Student: How does a binder cover exposed hydrophobic side chains while satisfying the charged groups and backbone around them? That is the problem at this site on a DUF493 domain-containing protein from Flavobacteriia.

The target is: MSEENKNQEQKTEEFYIKLKEELNKVEEFPKDFTYKFILPTDNQKIAELKKVFDGARAQFQNRESKNGKYTSITAVIYALDADQVIHYYKKAGEIEGIIML

The starting nanobody is: QLQLVESGGGLVQAGGSLRLSCTASGFALGMGWFRQGPGKEREFVASISGLRSSTYYADSVKGRFTISRDNAKNTLYLQMNSLKSEDTAVYYCAAWDPARSSDPDEPDYWGKGTRVTVSS

This is the structural model for those sequences.
């Protein structure tokens, strides 16, 4: 358990360091940044995701999959830097079933 | 442009285990596994975005399959335990591209697949 927890913390840190590097290669901040998420269609989970962005004045657009099993959510914020973008990825990533794009 | 190469498929008896791997040619935030059984449409199996807290499983595999990733190696894994004959399928590694993806059911990049046969 202790060893597994240390490995997970290290992998999580490495993941977001890599994500920050990729963002800084392709994005020029500050800018409007577009997140795309896919969730199982569940009003509670969708509300949880939108609440993650309460402090960001995000604009949202939802679209259901053909069979209604999944909902695609586009969130646009005015992002100051990659760290802010990662902040919201980290919080959104705690939602069960989320696919972050 | 993102290339995905699966491995680890094979023949296994019911109740057994297999671990599938998928090596990606670059970083992708959202990745997953799909499968297509004989005479069936391709179906979602599991996805991962970020790490453990961002995983999701089809009901048919929940509790038996575990998706994970090793970002240093750009590798996605599917640990399949307690295999059943209905798990027989070609398993596809997949990834979503935020610039292109507007359909939650259709990932933008696919591997060629790896065949898993579960015998009784």
């Amino acid at each position: 358990m202790s060893e597994e927890n240390k490995n997970q913390e290290q992998k999580t840190e490495e993941f977001y360091i890599k994500l920050k590097e990729e963002l800084n290669k392709v994005e020029e901040f500050p800018k409007d940044f577009t997140y795309k998420f896919i969730l199982p269609t569940d009003n509670q989970k969708i509300a949880e995701l939108k609440k993650v962005f309460d402090g960001a004045r995000a604009q949202f657009q939802n679209r259901e999959s053909k069979n209604g099993k999944y909902t695609s959510i586009t969130a646009v914020i005015y992002a100051l830097d990659a760290d802010q973008v990662i902040h919201y990825y980290k919080k959104a990533g705690e939602i069960e079933g989320i696919i972050m794009l | 442009q993102l290339q995905l190469v699966e491995s680890g498929g094979g023949l296994v008896q019911a109740g057994g285990s297999l671990r599938l791997s998928c090596t990606a040619s670059g970083f992708a935030l959202g990745m997953g596994w799909f499968r297509q059984g004989p005479g069936k449409e391709r179906e979602f199996v599991a996805s991962i975005s970020g790490l453990r807290s961002s995983t999701y499983y089809a009901d048919s595999v929940k509790g038996r399959f575990t998706i994970s990733r090793d970002n240093a190696k750009n590798t996605l894994y599917l640990q399949m335990n307690s295999l059943k004959s209905e798990d027989t399928a070609v398993y596809y590694c997949a990834a979503w591209d935020p610039a292109r993806s507007s359909d939650p059911d259709e990932p933008d990049y696919w591997g060629k697949g790896t065949r898993v046969t579960v015998s009784s």

Tutor: Every structure and outcome here is a model's prediction, untested by experiment. Numbering is sequential along each chain, with no antibody scheme, and substitutions always belong to the binder. Initially, binder Phe27 lies against the target helix bearing Phe15 and Leu19, binder Leu29 reaches target Phe15, Tyr89, Met100 and Leu101, and binder Trp96 covers target Ile99 and Leu101.

Student: What does the first round, A99G+P104L, do?

Tutor: It is expected to help and becomes the baseline. Binder Leu104 meets target Ile38 and Tyr70 as proline did, perhaps fitting these nonpolar surfaces more flexibly. Binder position 99 has no stable contact before or after, and neither substitution can be credited alone.

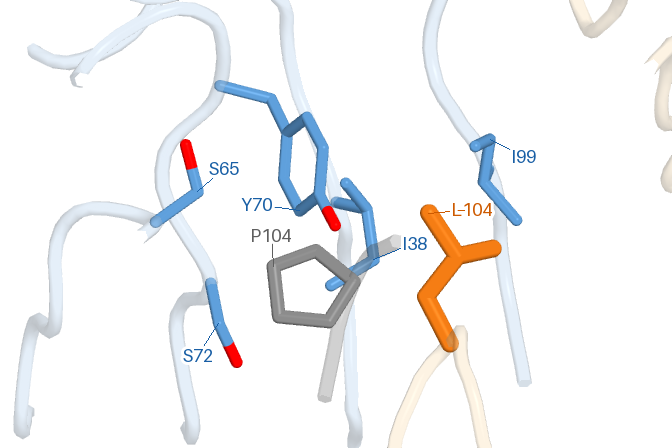
P104L is shown with the old side chain gray, the new one orange, and target residues including Ile38 and Tyr70 blue. These views use one predicted model apiece and draw its polar contacts as dashes; some don't hold up in repeat predictions, and the text doesn't count them.

Student: And G30W+S49E+S54W?

Tutor: The calculation strongly disfavors it, and no reliable pose emerges. Binder Ser49 and Ser54 had hydrogen-bonded to the target backbone at Met100 and Gly93. Three larger side chains may crowd this close approach.

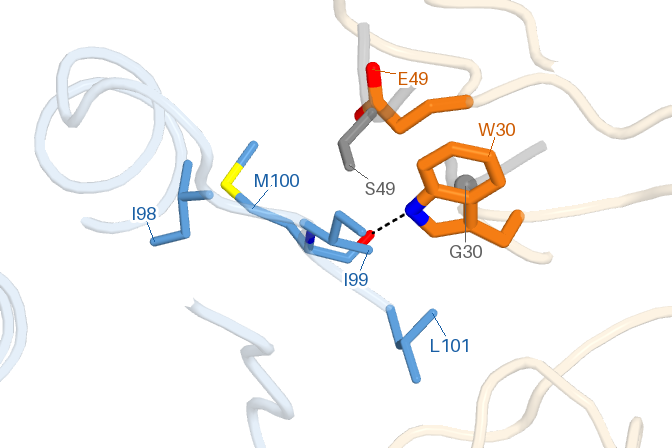
S49E and G30W appear beside target Ile98, Ile99, Met100 and Leu101.

Student: What about L29F+L51S+D103S?

Tutor: It is favored and carried forward. In a shifted pose, binder Phe29 keeps target Phe15 and Tyr89 and trades Met100 for Leu19 and Leu101; a ring plausibly fills this partly aromatic patch better. Binder position 51 moves from target Thr12 to Phe15 and Tyr16, while binder Ser103 has no lasting partner.

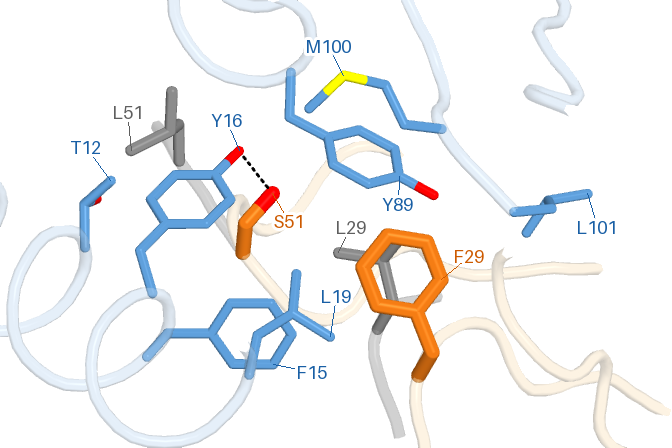
L29F and L51S appear with target Phe15, Tyr16, Leu19 and Tyr89.

Student: How does G30R+S54T+D105N fare?

Tutor: It is expected to hurt badly, leaving the placement uncertain. Binder Asp105 had formed a salt bridge with target Arg63, which neutral asparagine cannot do. Threonine might also disturb binder Ser54's hydrogen bond to the target Ile98 backbone, and arginine would bring charge near target Leu101.

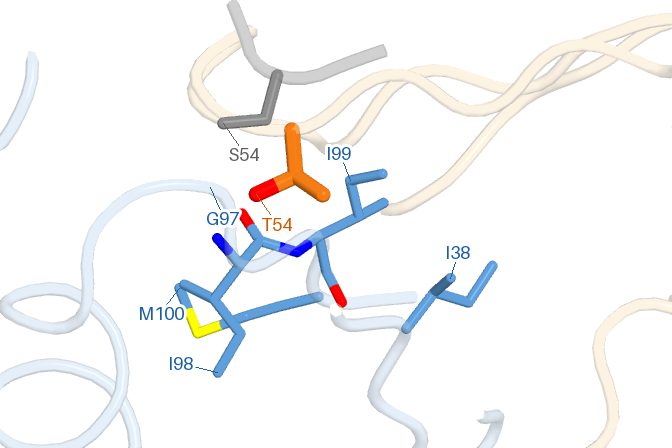
S54T is laid onto the earlier pose near target Ile98 and Ile99.

Student: And S54V+S102D?

Tutor: This is strongly disfavored, with no dependable pose. Valine lacks the hydroxyl that binder Ser54 offered the target backbone. Binder Ser102 only grazed target Lys36, and any attraction aspartate might add is apparently insufficient.

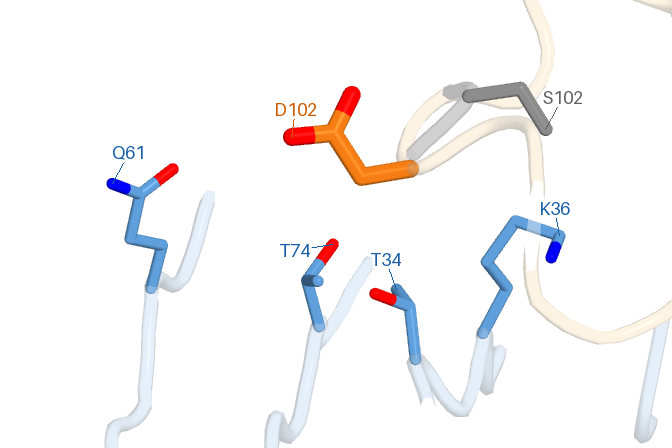
S102D is drawn with target Thr34, Lys36, Gln61 and Thr74.

Student: What happens with F29L+P98L?

Tutor: The pair is expected to hurt greatly, and the binder cannot be placed with confidence. It removes the ring lying against target Phe15, Leu19 and Tyr89. Binder Pro98 made only glancing contacts, but its rigidity may support the loop.

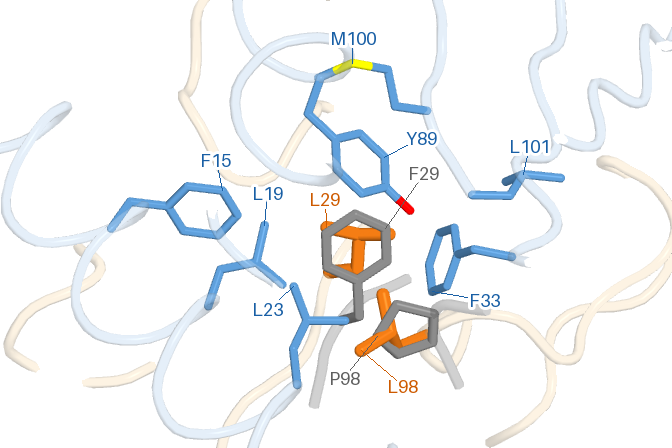
F29L and P98L appear among target Phe15, Leu19, Phe33 and Tyr89.

Student: And S103Q+L104F?

Tutor: The calculation is essentially indifferent, so the baseline stays. Binder Gln103 gains a hydrogen bond to target Arg63, and binder Phe104 meets target Ile38 as leucine did. A new hydrogen bond may merely replace one with water.

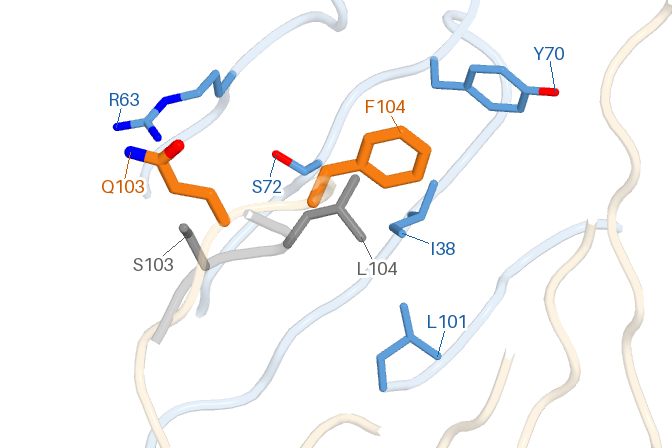
L104F and S103Q are shown near target Ile38 and Arg63.

Student: What does W96Y+G99A do?

Tutor: It is heavily disfavored and yields no trustworthy pose. Binder Trp96 had rested against target Lys36 and Leu101, and binder Gly99 shared a backbone hydrogen bond with target Thr34. Tyrosine offers less surface, while alanine may resist a backbone shape that glycine allows.

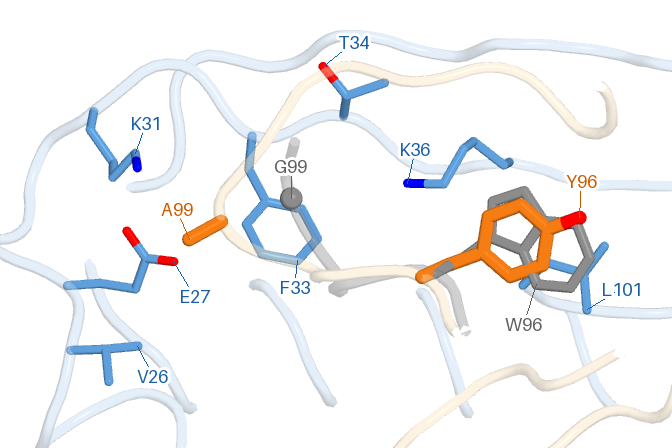
G99A and W96Y are laid onto the earlier pose beside target Thr34, Lys36 and Leu101.

Student: How about A28R+F29L+S103D?

Tutor: It is expected to hurt substantially. Binder Arg28 finds no stable partner, and binder Asp103 only skims target Arg63 and Ser65. Binder Leu29 still reaches the hydrophobic patch, but the pose shifts and hydrogen bonds to target Ile98 and Lys36 disappear. Touching the same residues need not mean fitting equally well.

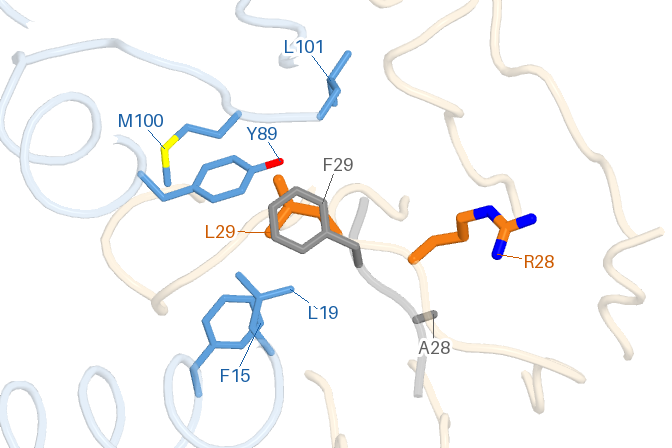
F29L and A28R appear with target Phe15, Leu19 and Tyr89.

Student: And F27D+S49V+Y56V?

Tutor: The calculation strongly disfavors it and settles on no clear pose. Two binder rings go: Phe27, from target Phe15, Lys18, Leu19 and Glu22, and Tyr56, from target Ile38, Tyr70 and Ile99. Aspartate probably suits neither the helix's nonpolar surface nor its glutamate.

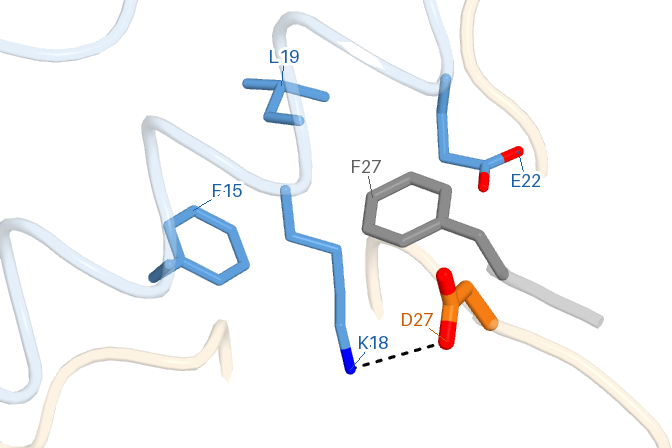
F27D is shown against target Phe15, Lys18, Leu19 and Glu22.

Student: What about S51A+S53G?

Tutor: It is expected to help and becomes the baseline. Binder Ala51 stays against target Phe15 and Tyr16 and adds a hydrogen bond from its backbone to target Thr12. A methyl may suit those rings better than a hydroxyl. Binder position 53 lacks stable contacts either way, though glycine could ease the turn.

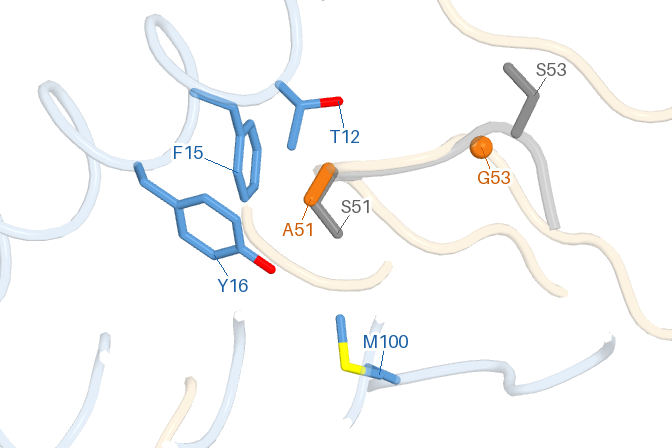
S51A and S53G appear near target Thr12, Phe15 and Tyr16.

Student: And A51S+G99A?

Tutor: It is strongly disfavored. Binder position 51 exchanges its hydrogen bond to target Thr12 for one to Tyr16. Binder position 99 loses its backbone pairing with target Thr34, contacting target Glu27 and Lys31 instead. These exchanges do not obviously explain so large a penalty.

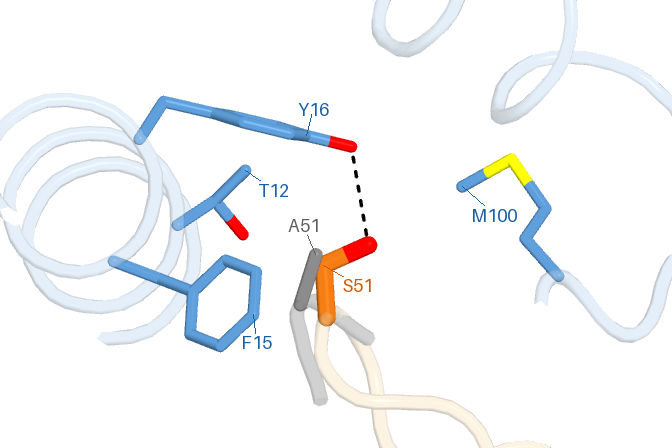
A51S is drawn beside target Thr12, Phe15 and Tyr16.

Student: How does G30L+D97E fare?

Tutor: It is strongly favored and becomes the baseline. Binder Leu30 rests on target Leu101, which glycine scarcely reached, plausibly burying more nonpolar surface. Binder position 97 loses its backbone hydrogen bond to target Lys36. The pose shifts: binder Gly99 pairs with the target Leu101 backbone and binder Ser102 bonds to target Lys36, while binder Ser49 and Ser54 release the target backbone. Either substitution could drive this.

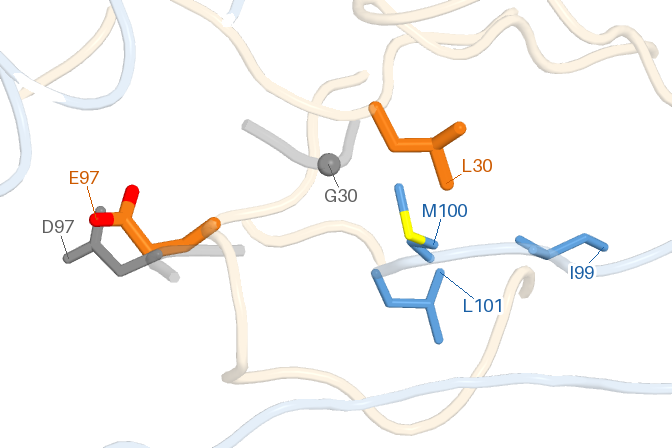
G30L and D97E appear with target Ile99, Met100 and Leu101.

Student: What does S101K+S103R do?

Tutor: It is expected to hurt considerably. Both serines made only faint contacts. Binder Lys101 now reaches target Thr34 and binder Arg103 brushes target Leu101, but the hydrogen bonds from binder Gly99 and Ser102 vanish. Positive charges near target Lys36 may displace the loop.

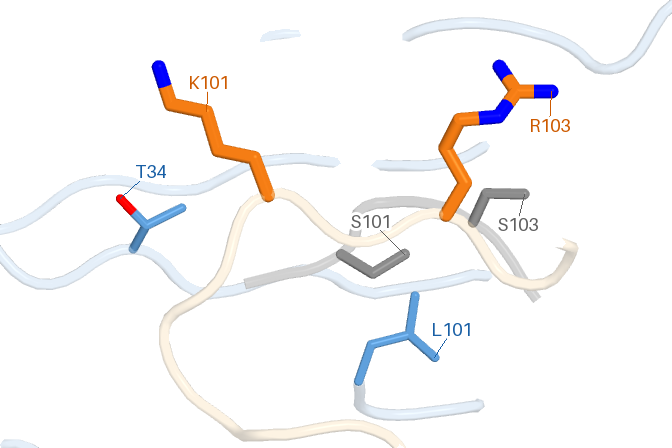
S101K and S103R appear near target Thr34 and Leu101, with the old binder laid onto the new pose.

Student: And A28K+G50Y?

Tutor: It is heavily disfavored, without a reliable pose. Binder Ala28 and Gly50 only grazed target Phe15, so lost contacts explain little. There may be no room for the added bulk.

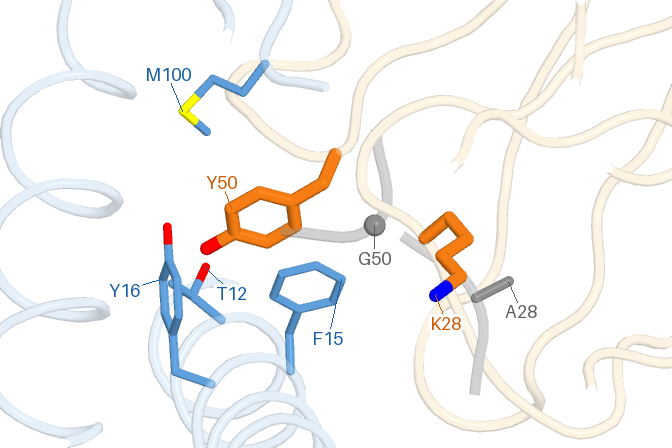
G50Y and A28K are shown near target Thr12, Phe15 and Tyr16.

Student: What about A28V+S103E+L104Y?

Tutor: The calculation strongly disfavors it. Binder Val28 remains marginal, binder Glu103 gains a salt bridge to target Arg63, and binder Tyr104 extends from target Ile99 to Ile38 and Leu101. Yet binder Gly99 and Ser102 again lose their hydrogen bonds, which may outweigh the gains.

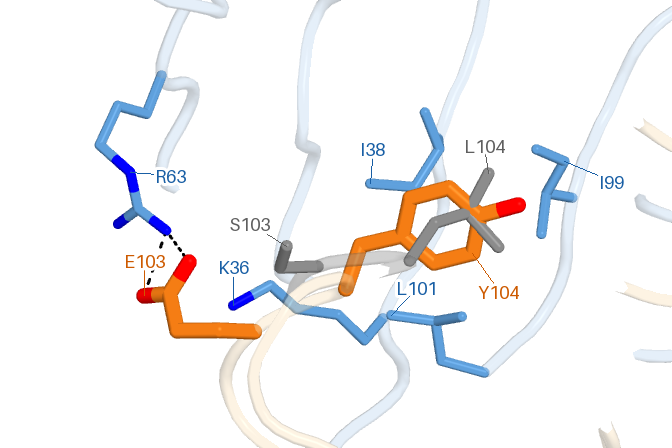
L104Y and S103E appear with target Ile38, Arg63, Ile99 and Leu101.

Student: And F27H+L30N+S101Y?

Tutor: It is expected to hurt severely, and no convincing pose remains. Binder Phe27 on the helix and binder Leu30 on target Leu101 both become more polar, probably weakening hydrophobic packing. Tyrosine also adds bulk where binder Ser101 hardly touched.

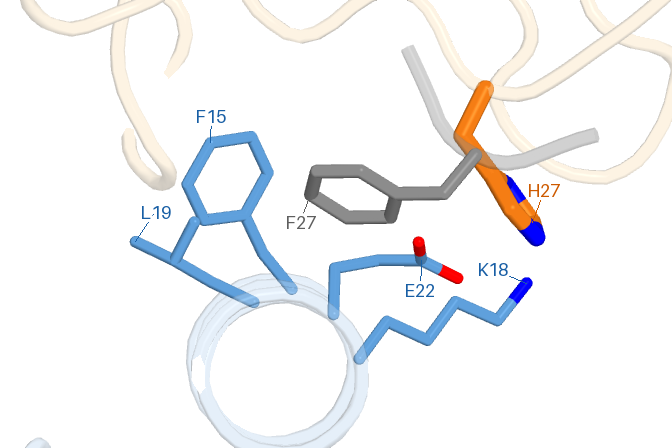
F27H is drawn against target Phe15, Lys18, Leu19 and Glu22.

Student: Which design comes out best overall?

Tutor: The one carrying L29F+G30L+L51A+S53G+D97E+A99G+D103S+P104L, which is strongly favored over the start and has a confidently predicted interface.

Its sequence is: QLQLVESGGGLVQAGGSLRLSCTASGFAFLMGWFRQGPGKEREFVASISGARGSTYYADSVKGRFTISRDNAKNTLYLQMNSLKSEDTAVYYCAAWEPGRSSSLDEPDYWGKGTRVTVSS

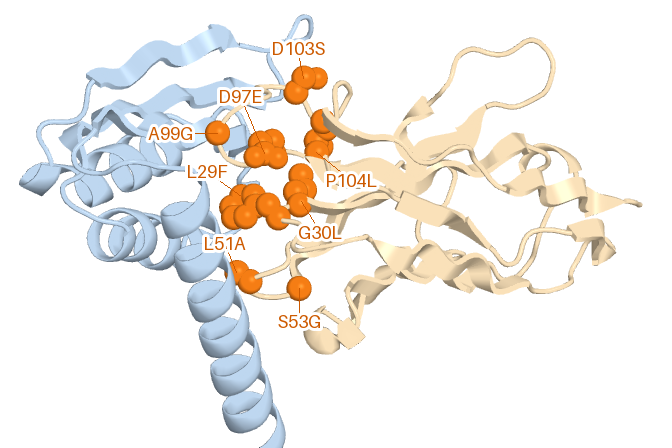
The final complex shows the target pale blue, the binder pale orange, and side chains that differ from the start as orange spheres.

Student: So what does this target want from a binder?

Tutor: The predictions favor a hydrophobic center edged by hydrogen bonds, although substitutions always came in groups, so individual preferences are inferences. Binder positions 27 and 29 appear to want phenylalanine against target Phe15 and Leu19. Binder Leu30 and Trp96 supply nonpolar cover for target Leu101, as binder Tyr56 and Leu104 do for target Ile99. Small binder residues complete the fit: Ala51 against target Phe15 and Tyr16, Gly99 pairing with the target backbone, and Ser102 bonding to target Lys36.

The predictions disfavor designs with polar or charged residues at binder positions 27 and 30, added bulk at 49, 50 or 54, or alanine at 99. They also disfavor gaining peripheral contacts, even a salt bridge, at the cost of the hydrogen bonds made by binder Gly99 and Ser102.